# A nanobody against an enterobacterial fimbrial protein

The surface in question belongs to a fimbrial protein from Enterobacteriaceae and consists of two stretches of strand and the loops around them. Its side chains are largely small or polar, with some hydrophobic and charged ones among them.

Target sequence: MRITVFLLTFLSFLSDLWAVDIPINITGTIIIPPCQINNSNPVDVDFGNIRVSELDTKEHIKVVSFPVYCPYHQGEAYVKMTGQSMTGKDNVLATNIDGLGIELYQGGEGTGNHLILGSGSSGYGYEVINALSEKNVERTTFTFTAKIYKAEGVTINSGEFSASALINIVYL

Starting binder, a nanobody (VHH) of 113 residues: DVQLVESGGGLVQPGGSLRLSCAASESISSFNLMAWYRQGPGEQRELVAVINDKRTLDYADSVKGRFTISRDNAKNMVYLLMSNLRPEDTAVYYCNRDPTSPWGQGTQVTVSS

The two are predicted to dock like this:
Amino acid sequence: MRITVFLLTFLSFLSDLWAVDIPINITGTIIIPPCQINNSNPVDVDFGNIRVSELDTKEHIKVVSFPVYCPYHQGEAYVKMTGQSMTGKDNVLATNIDGLGIELYQGGEGTGNHLILGSGSSGYGYEVINALSEKNVERTTFTFTAKIYKAEGVTINSGEFSASALINIVYL
Amino acid sequence: DVQLVESGGGLVQPGGSLRLSCAASESISSFNLMAWYRQGPGEQRELVAVINDKRTLDYADSVKGRFTISRDNAKNMVYLLMSNLRPEDTAVYYCNRDPTSPWGQGTQVTVSS
């Protein structure tokens, strides 16, 4: 009888040793950082003065290049250029002058690959075809071609023209 | 189609200097950007330095303070002045303006003790 009571009391002391587990909650978010465009500076394109008489008779083209820094650079490159497009034209950025737009192509002159405006089905824009000097590297250049577009049958008013767009580049 | 020819590479000891030159077949005054790239053994080409028609835009972190890009539109030339060279700078160096231009043969820079 005395031995049995001592054993039960000893087991009660052992149960007090089991109650020291403290949860540690470890959380975070894994993100795919987008490329840094032109060191976070605006990209400016200036066509200067264009004679109204030359809108139909000459091409007005600017090849635009800027550095990109892509800390994550694995997978497929996407470019999202967002701006007001001209109706029925997926690669023509509208200006403030009716009938005057900026036709956009990936890469340098004569490449023919459209720089399509908008988010695309992915929400990240469209696949980079030839606009990066090198793919899947941390540092490279992005190049696009901007060409003055005049809608057919529209009289273009003289004056300053402008257009704007936002650009983002990411690897997925 | 613009042709770009790199020159000025060679063998140099650590801490040495080289000046690379890029000769263009067409006027570069209308180009908004000229750049130097390098490709080490078994590596992809990486951007080293970028200059536009007005100022230097960027350097790779590994070369900041040691390399200087410049352009001379009158001579139709782009330069890369490399100083305090390290073994890690060993690569073939290329100049470029846009991705539709063919890459040249480049110029080999070798830094070894």
């Amino acid at each position: 009888m005395r031995i049995t009571v001592f054993l039960l009391t000893f087991l009660s002391f052992l149960s007090d040793l089991w109650a020291v587990d403290i949860p540690i909650n470890i959380t975070g978010t894994i993100i795919i950082p987008p490329c840094q465009i032109n060191n976070s500076n605006p990209v400016d394109v200036d066509f200067g003065n264009i004679r109204v008489s030359e809108l139909d008779t000459k091409e007005h083209i600017k090849v635009v290049s800027f550095p990109v820094y892509c800390p994550y650079h694995q997978g497929e490159a996407y470019v999202k250029m967002t701006g007001q497009s001209m109706t029925g034209k997926d690669n023509v950025l509208a200006t403030n002058i009716d009938g005057l737009g900026i036709e956009l192509y990936q890469g340098g002159e004569g490449t023919g690959n459209h720089l399509i405006l908008g988010s695309g089905s992915s929400g990240y824009g469209y696949e980079v075809i030839n606009a990066l000097s090198e793919k899947n590297v941390e540092r490279t250049t992005f190049t696009f071609t901007a060409k003055i577009y005049k809608a057919e049958g529209v009289t273009i008013n003289s004056g300053e023209f402008s257009a704007s767009a936002l650009i983002n580049i990411v690897y997925l | 189609d613009v042709q770009l020819v790199e020159s000025g590479g060679g063998l140099v000891q650590p801490g040495g200097s080289l000046r690379l030159s890029c000769a263009a077949s067409e006027s570069i005054s209308s180009f908004n950007l000229m750049a130097w790239y390098r490709q080490g053994p078994g590596e992809q080409r990486e951007l080293v330095a970028v200059i536009n028609d007005k100022r230097t835009l960027d350097y790779a972190d590994s070369v900041k303070g040691r390399f200087t890009i410049s352009r001379d539109n009158a001579k139709n030339m782009v330069y890369l002045l490399m100083s305090n060279l390290r073994p890690e700078d060993t690569a073939v160096y290329y100049c470029n303006r846009d991705p539709t231009s063919p890459w040249g043969q480049g110029t080999q820079v070798t830094v070894s003790s």

Every structure and every effect on binding described here comes from computation, and none from measurement. Residues are numbered sequentially along each chain, without an antibody numbering scheme. Each variant is built on and compared with the parent sequence, meaning the best design so far. The first parent is the starting binder, which has no reliable modelled position on the target.

## The binder's three CDR loops

Q: Is the variant with D98L and T100V, both in CDR3, predicted to bind more tightly or more loosely than the parent sequence?

A: More loosely, by prediction. An acid and a hydroxyl give way to hydrophobic side chains, but neither design settles on the target, so contacts cannot explain the difference. Both replacements are dropped.

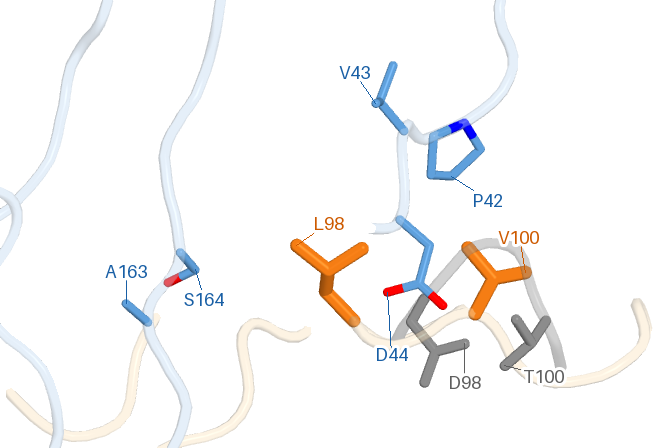
D98L and T100V near target P42, V43 and D44, with the old binder laid onto the new pose (old side chains gray, new ones orange, target residues blue). The close-ups each come from a single predicted structure, whose polar contacts are dashed; the discussion ignores those that don't recur across predictions.

Q: Does pairing L33Y in CDR1 with Y59H in CDR2 raise predicted binding?

A: It doesn't; it lowers it. Position 33 gains an aromatic ring and position 59 takes a smaller, more polar one. The placement remains uncertain, and the parent sequence stays.

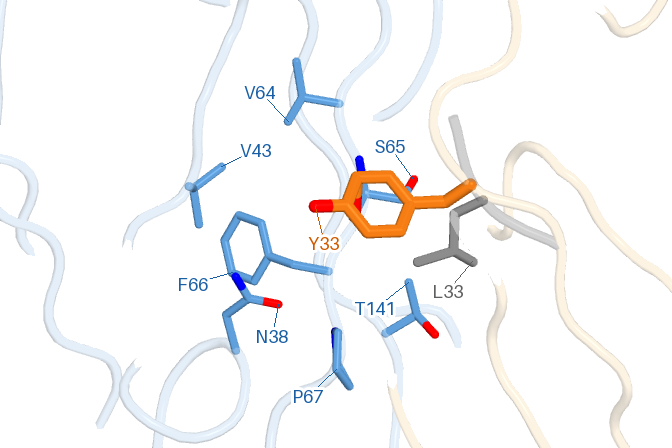
L33Y with target S65, F66, P67 and T141.

Q: What is the expected affinity change with N32S in CDR1 and R97H in CDR3?

A: A decrease is expected. Both side chains shorten, and position 97 loses most of its positive charge. There are no dependable contacts to interpret, and the pair is set aside.

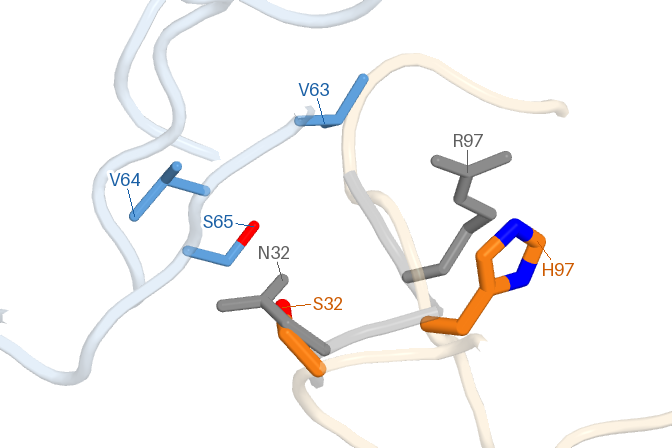
N32S and R97H with target V63, V64 and S65.

Q: How would N32R and T100Y change the binder's engagement with the target?

A: They weaken modelled engagement. Arginine and tyrosine offer more reach in CDR1 and CDR3, yet the binder still finds no definite site. Neither is kept.

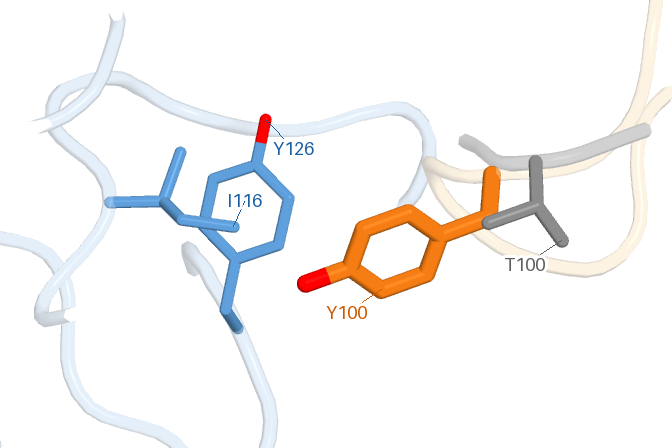
T100Y near target I116 and Y126, with the old binder laid onto the new pose.

Q: With N32I and T100I, is binding predicted to be tighter or looser?

A: Looser, in the prediction. The same two positions become branched and hydrophobic, again without a trustworthy pose to show why it matters. The parent sequence is unchanged.

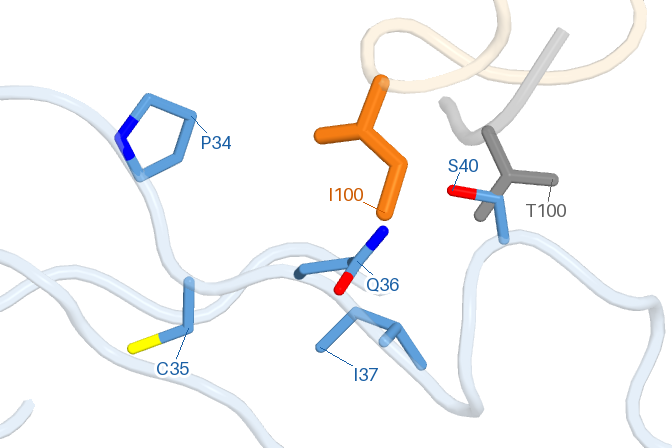
T100I near target P34, C35, Q36 and I37, with the old binder laid onto the new pose.

Q: Does N32R together with Y59F raise computed binding?

A: No, computed binding falls. CDR1 gains a positive charge and CDR2 loses a hydroxyl. The complex is still too uncertain to explain the result, and both replacements are discarded.

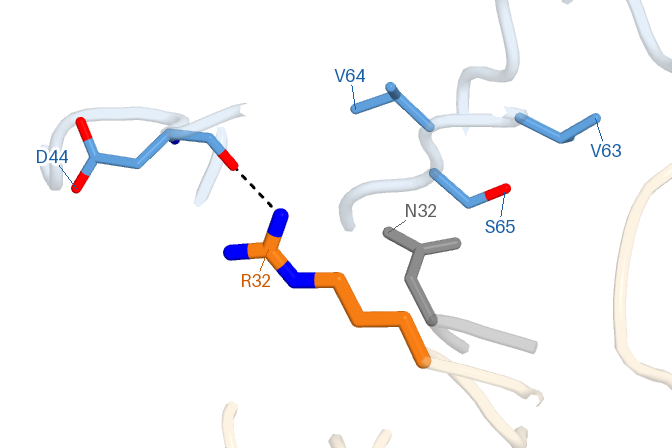
N32R with target D44, V63, V64 and S65.

Q: What affinity change is expected from N32S with Y59E?

A: An increase is expected, and the binder now takes a definite position. Its S32 grazes target V63 and S65, while its E59 lies just within reach of target R139. A small residue may fit well beside the strand, and an acid complements arginine, but such faint contacts explain little. N32S does not guarantee a gain, given its earlier result with R97H. This variant becomes the parent sequence.

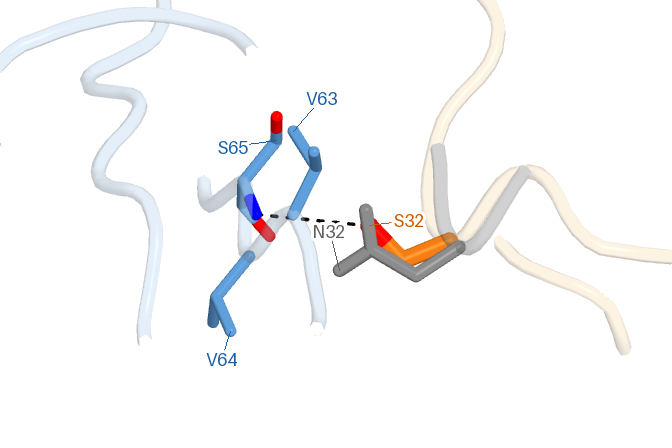
N32S with target V63, V64 and S65.

## The target's strands and the loops beside them

Q: How would E59Y and R97L alter engagement?

A: They greatly weaken predicted engagement, and the defined pose is lost. In the parent, binder E59 brushes target R139, and binder R97 brushes target V63 and S65. Both charges disappear here, and either could matter more than those light contacts suggest. E59 and R97 stay.

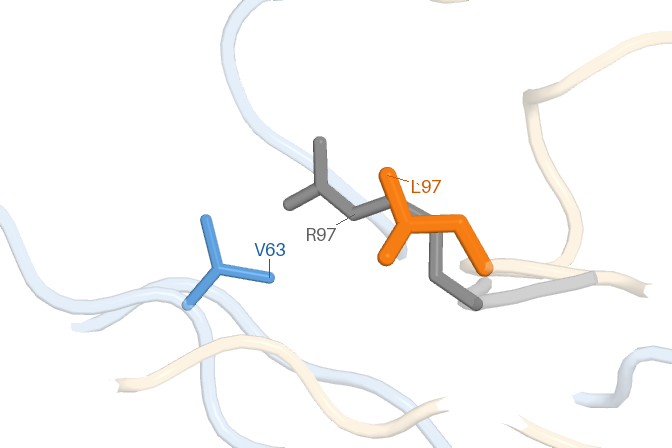
R97L with target V63.

Q: Should the variant with L57T and P99S bind more tightly or more loosely?

A: Far more loosely, by prediction. Binder L57 rests against target P67 and hydrogen-bonds through its backbone to target N39. Binder P99 nestles among target A131, L132, S133 and T143. The polar replacements offer less hydrophobic surface at both spots, which may be why no clear pose survives. Neither is carried forward.

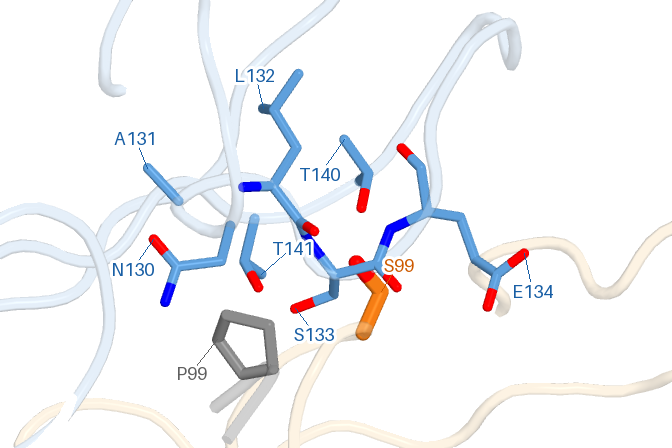
P99S near target A131, L132 and S133, with the variant laid onto the earlier design's pose.

Q: Does combining L33V with T100I raise predicted binding?

A: It lowers it, though the pose holds. Binder L33 lies against target S65, F66 and T141, whereas valine reaches only S65. Binder T100 meets target G107, G108 and T111, and isoleucine keeps only the last two. Binder S32 gains a hydrogen bond to the backbone of target V63, but this apparently cannot offset the thinner packing. The parent sequence stays.

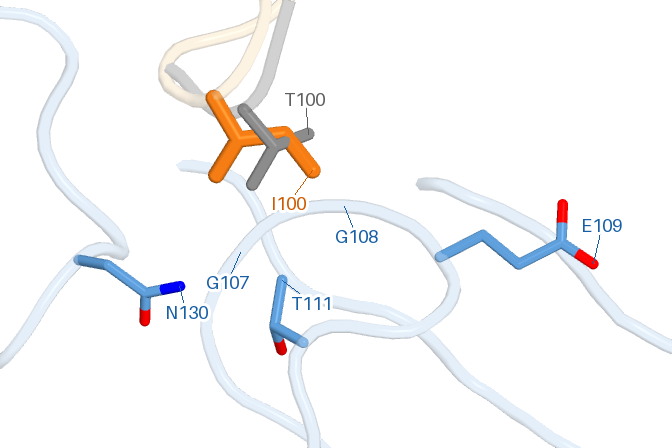
T100I with target G107, G108 and T111.

Q: What is the expected affinity change for L57E with D58S?

A: A large predicted decrease, with no stable placement. In the parent, binder L57 and D58 both lean on target P67, and D58 forms a salt bridge with target R139. Serine cannot make that bridge, and glutamate is probably a poor partner for a proline ring. The pair is dropped.

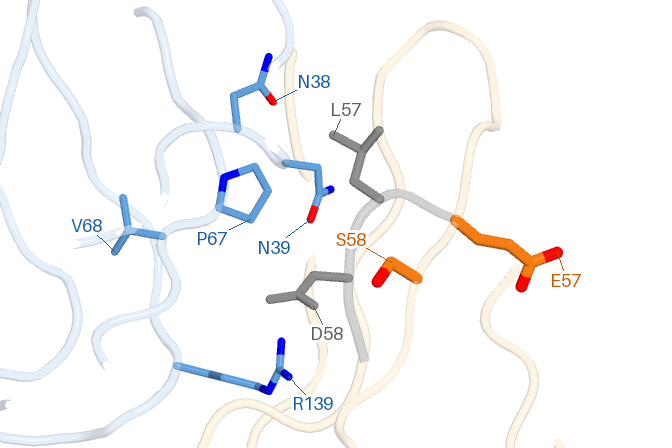
L57E and D58S near target N39, P67 and R139, with the variant laid onto the earlier design's pose.

Q: How would S32N and P99G affect engagement?

A: They sharply weaken modelled engagement and leave the pose uncertain. Binder position 32 returns to the larger asparagine beside target V63 and S65. Glycine at binder 99 has no side chain to set against target A131 and L132, and it may loosen CDR3. The two effects cannot be separated, and neither replacement is kept.

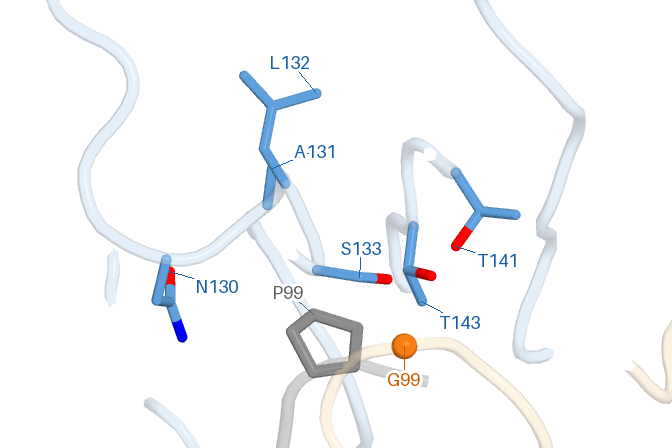
P99G with target A131, L132, S133 and T143.

Q: Do L33N and P99H make predicted binding tighter or looser?

A: Much looser, and the modelled binder loses its footing. Asparagine puts a polar amide where binder L33 meets target F66, and histidine may be too bulky for the space P99 occupies by target A131 and L132. The parent sequence is retained.

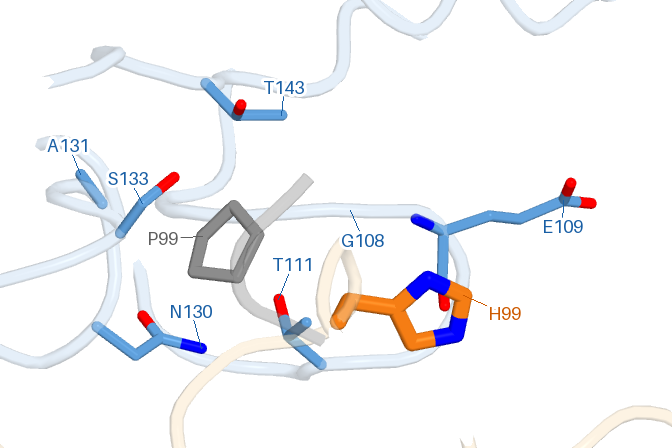
P99H with target N130, A131, S133 and T143.

Q: Does L33Y with T100S raise computed binding?

A: No, computed binding drops steeply and the pose becomes unreliable. Tyrosine may crowd the patch of target S65, F66 and T141 that leucine covers. Serine lacks the methyl group of binder T100, which sits against the target's G107–T111 loop. Either could contribute, and both are dropped.

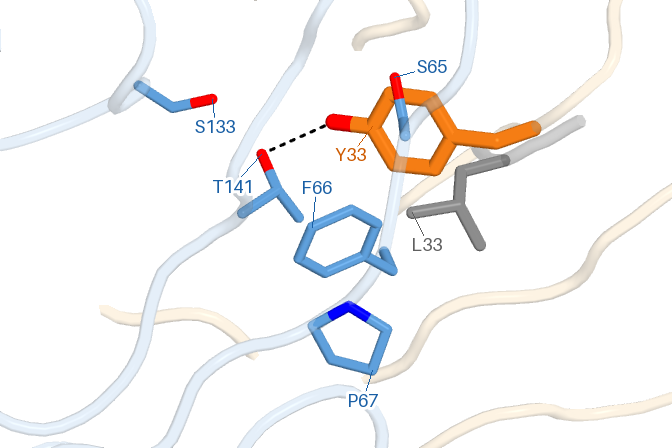
L33Y with target S65, F66, P67 and T141.

Q: What affinity change is expected from D58S with P99N?

A: A large decrease is expected, with no settled complex. The binder again gives up its salt bridge from D58 to target R139, while a polar amide replaces the proline beside target A131 and L132. D58S has now appeared in two steep declines, though never alone. The parent sequence stays.

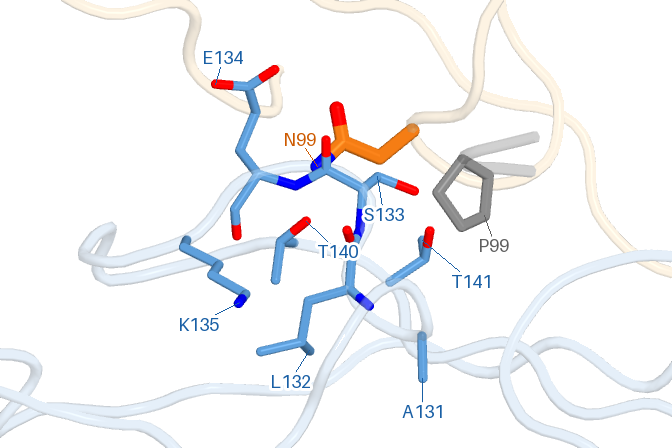
P99N near target A131, L132 and S133, with the variant laid onto the earlier design's pose.

## CDR3 and the target surface around T143

Q: How would P99A and T100N change engagement?

A: They strengthen predicted engagement. Binder A99 keeps proline's contacts with target A131 and L132, no longer presses on S133, and makes a backbone hydrogen bond to target T143. Unlike proline, alanine has a backbone NH to offer, while remaining small and nonpolar.

Binder N100 still touches target G107 and T111, and adds hydrogen bonds to the backbones of target G108 and N130. An amide plausibly suits these loops because their main chain is accessible. Neither replacement can take sole credit, and both enter the parent sequence.

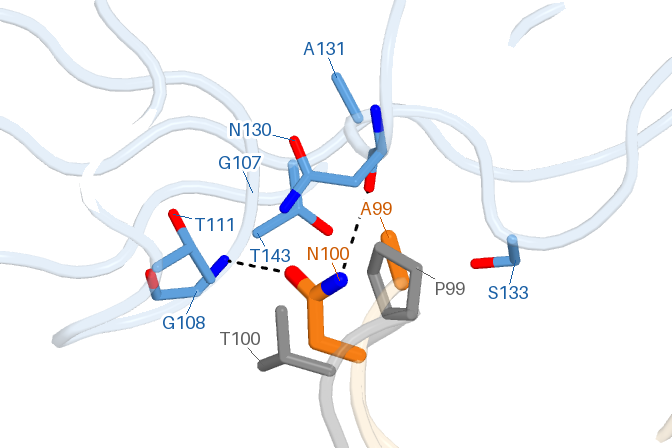
P99A and T100N with target G108, N130, A131 and T143.

Q: Is the variant with R97H and D98F predicted to bind more tightly or more loosely?

A: Far more loosely, in the prediction, and its placement becomes doubtful. In the parent, binder R97 skims target S65 and binder D98 sits against target T143. Two rings may fit poorly against these small polar residues, or the loss of both charges may reshape CDR3. Neither is adopted.

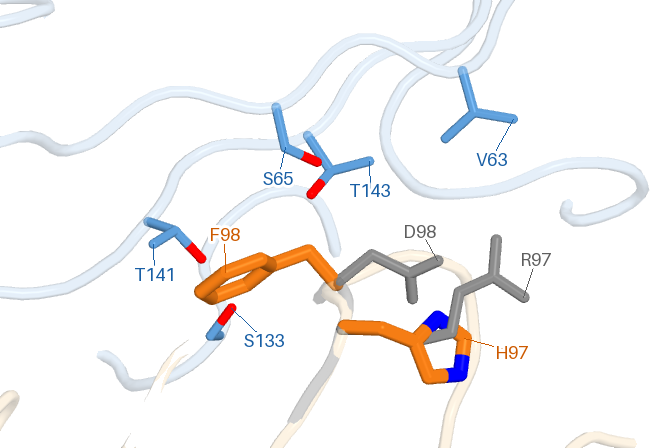
R97H and D98F near target S65, S133 and T143, with the variant laid onto the earlier design's pose.

Q: Does T56I in CDR2, together with D98Q, raise predicted binding?

A: It does. Binder position 56 makes no lasting target contact with either side chain, and Q98 rests on target T143 as aspartate does. The changes appear elsewhere: binder S32 settles against target V64 and S65, and binder A99 gains a backbone hydrogen bond to target S133, while binder Y37 loses a hydrogen bond to target T141. A neutral, polar glutamine may let CDR3 seat better, but the contacts do not show which replacement is responsible. Both are kept.

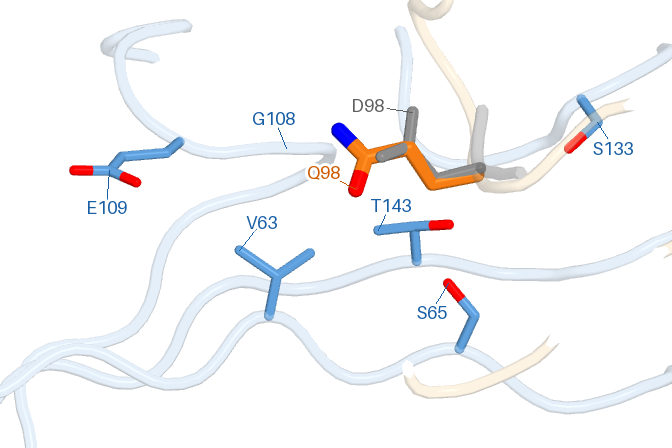
D98Q with target V63, S65, S133 and T143.

## What this target wants from a binder

The best design is this last variant, carrying N32S, T56I, Y59E, D98Q, P99A and T100N. It is predicted to bind far better than the starting binder, with a confidently modelled interface.

Final sequence: DVQLVESGGGLVQPGGSLRLSCAASESISSFSLMAWYRQGPGEQRELVAVINDKRILDEADSVKGRFTISRDNAKNMVYLLMSNLRPEDTAVYYCNRQANSPWGQGTQVTVSS

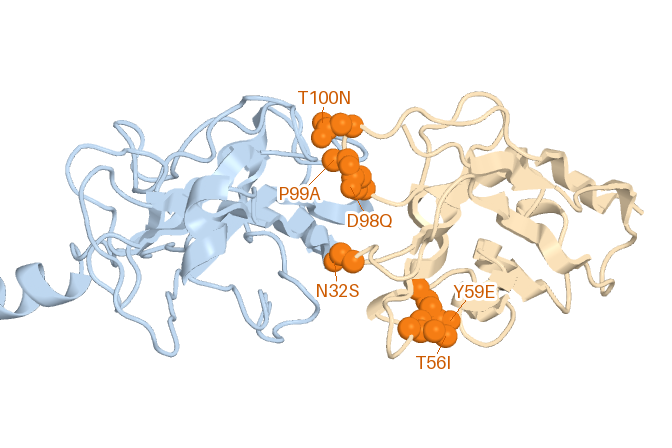
The whole final complex, with the target pale blue, the binder pale orange and the side chains that differ from the start as orange spheres.

Along the target's V64–P67 strand, the predictions favor a small serine at binder 32, which hydrogen-bonds to the backbone of target S65. They favor leucines at binder 33 and 57, against target F66 and P67 respectively. Target R139 calls for acids: binder D58 and framework D61 both form salt bridges with it, and E59 is also retained.

In CDR3, the predictions favor keeping R97, followed by polar Q98 against target T143. Position 99 suits a small nonpolar residue such as alanine, which fits by target A131 and L132 and bonds through its backbone to S133 and T143. Position 100 suits an amide that reaches the backbone of target G108.

The binder's unchanged framework carries much of the remaining interface. Its Y37, R45 and W103 lie against target E134, its Q44 against V137, and its L47 against R139 and T140. Y37 also hydrogen-bonds to target T140 and the backbone of T141.

Because replacements always come in pairs, the cautions for single binder positions are inferences. The predictions argue against removing the acid at 58 or the arginine at 97, and against smaller, polar or aromatic substitutes for the leucines. They also disfavor large hydrophobic residues at 98 and 100, and glycine or polar side chains at 99.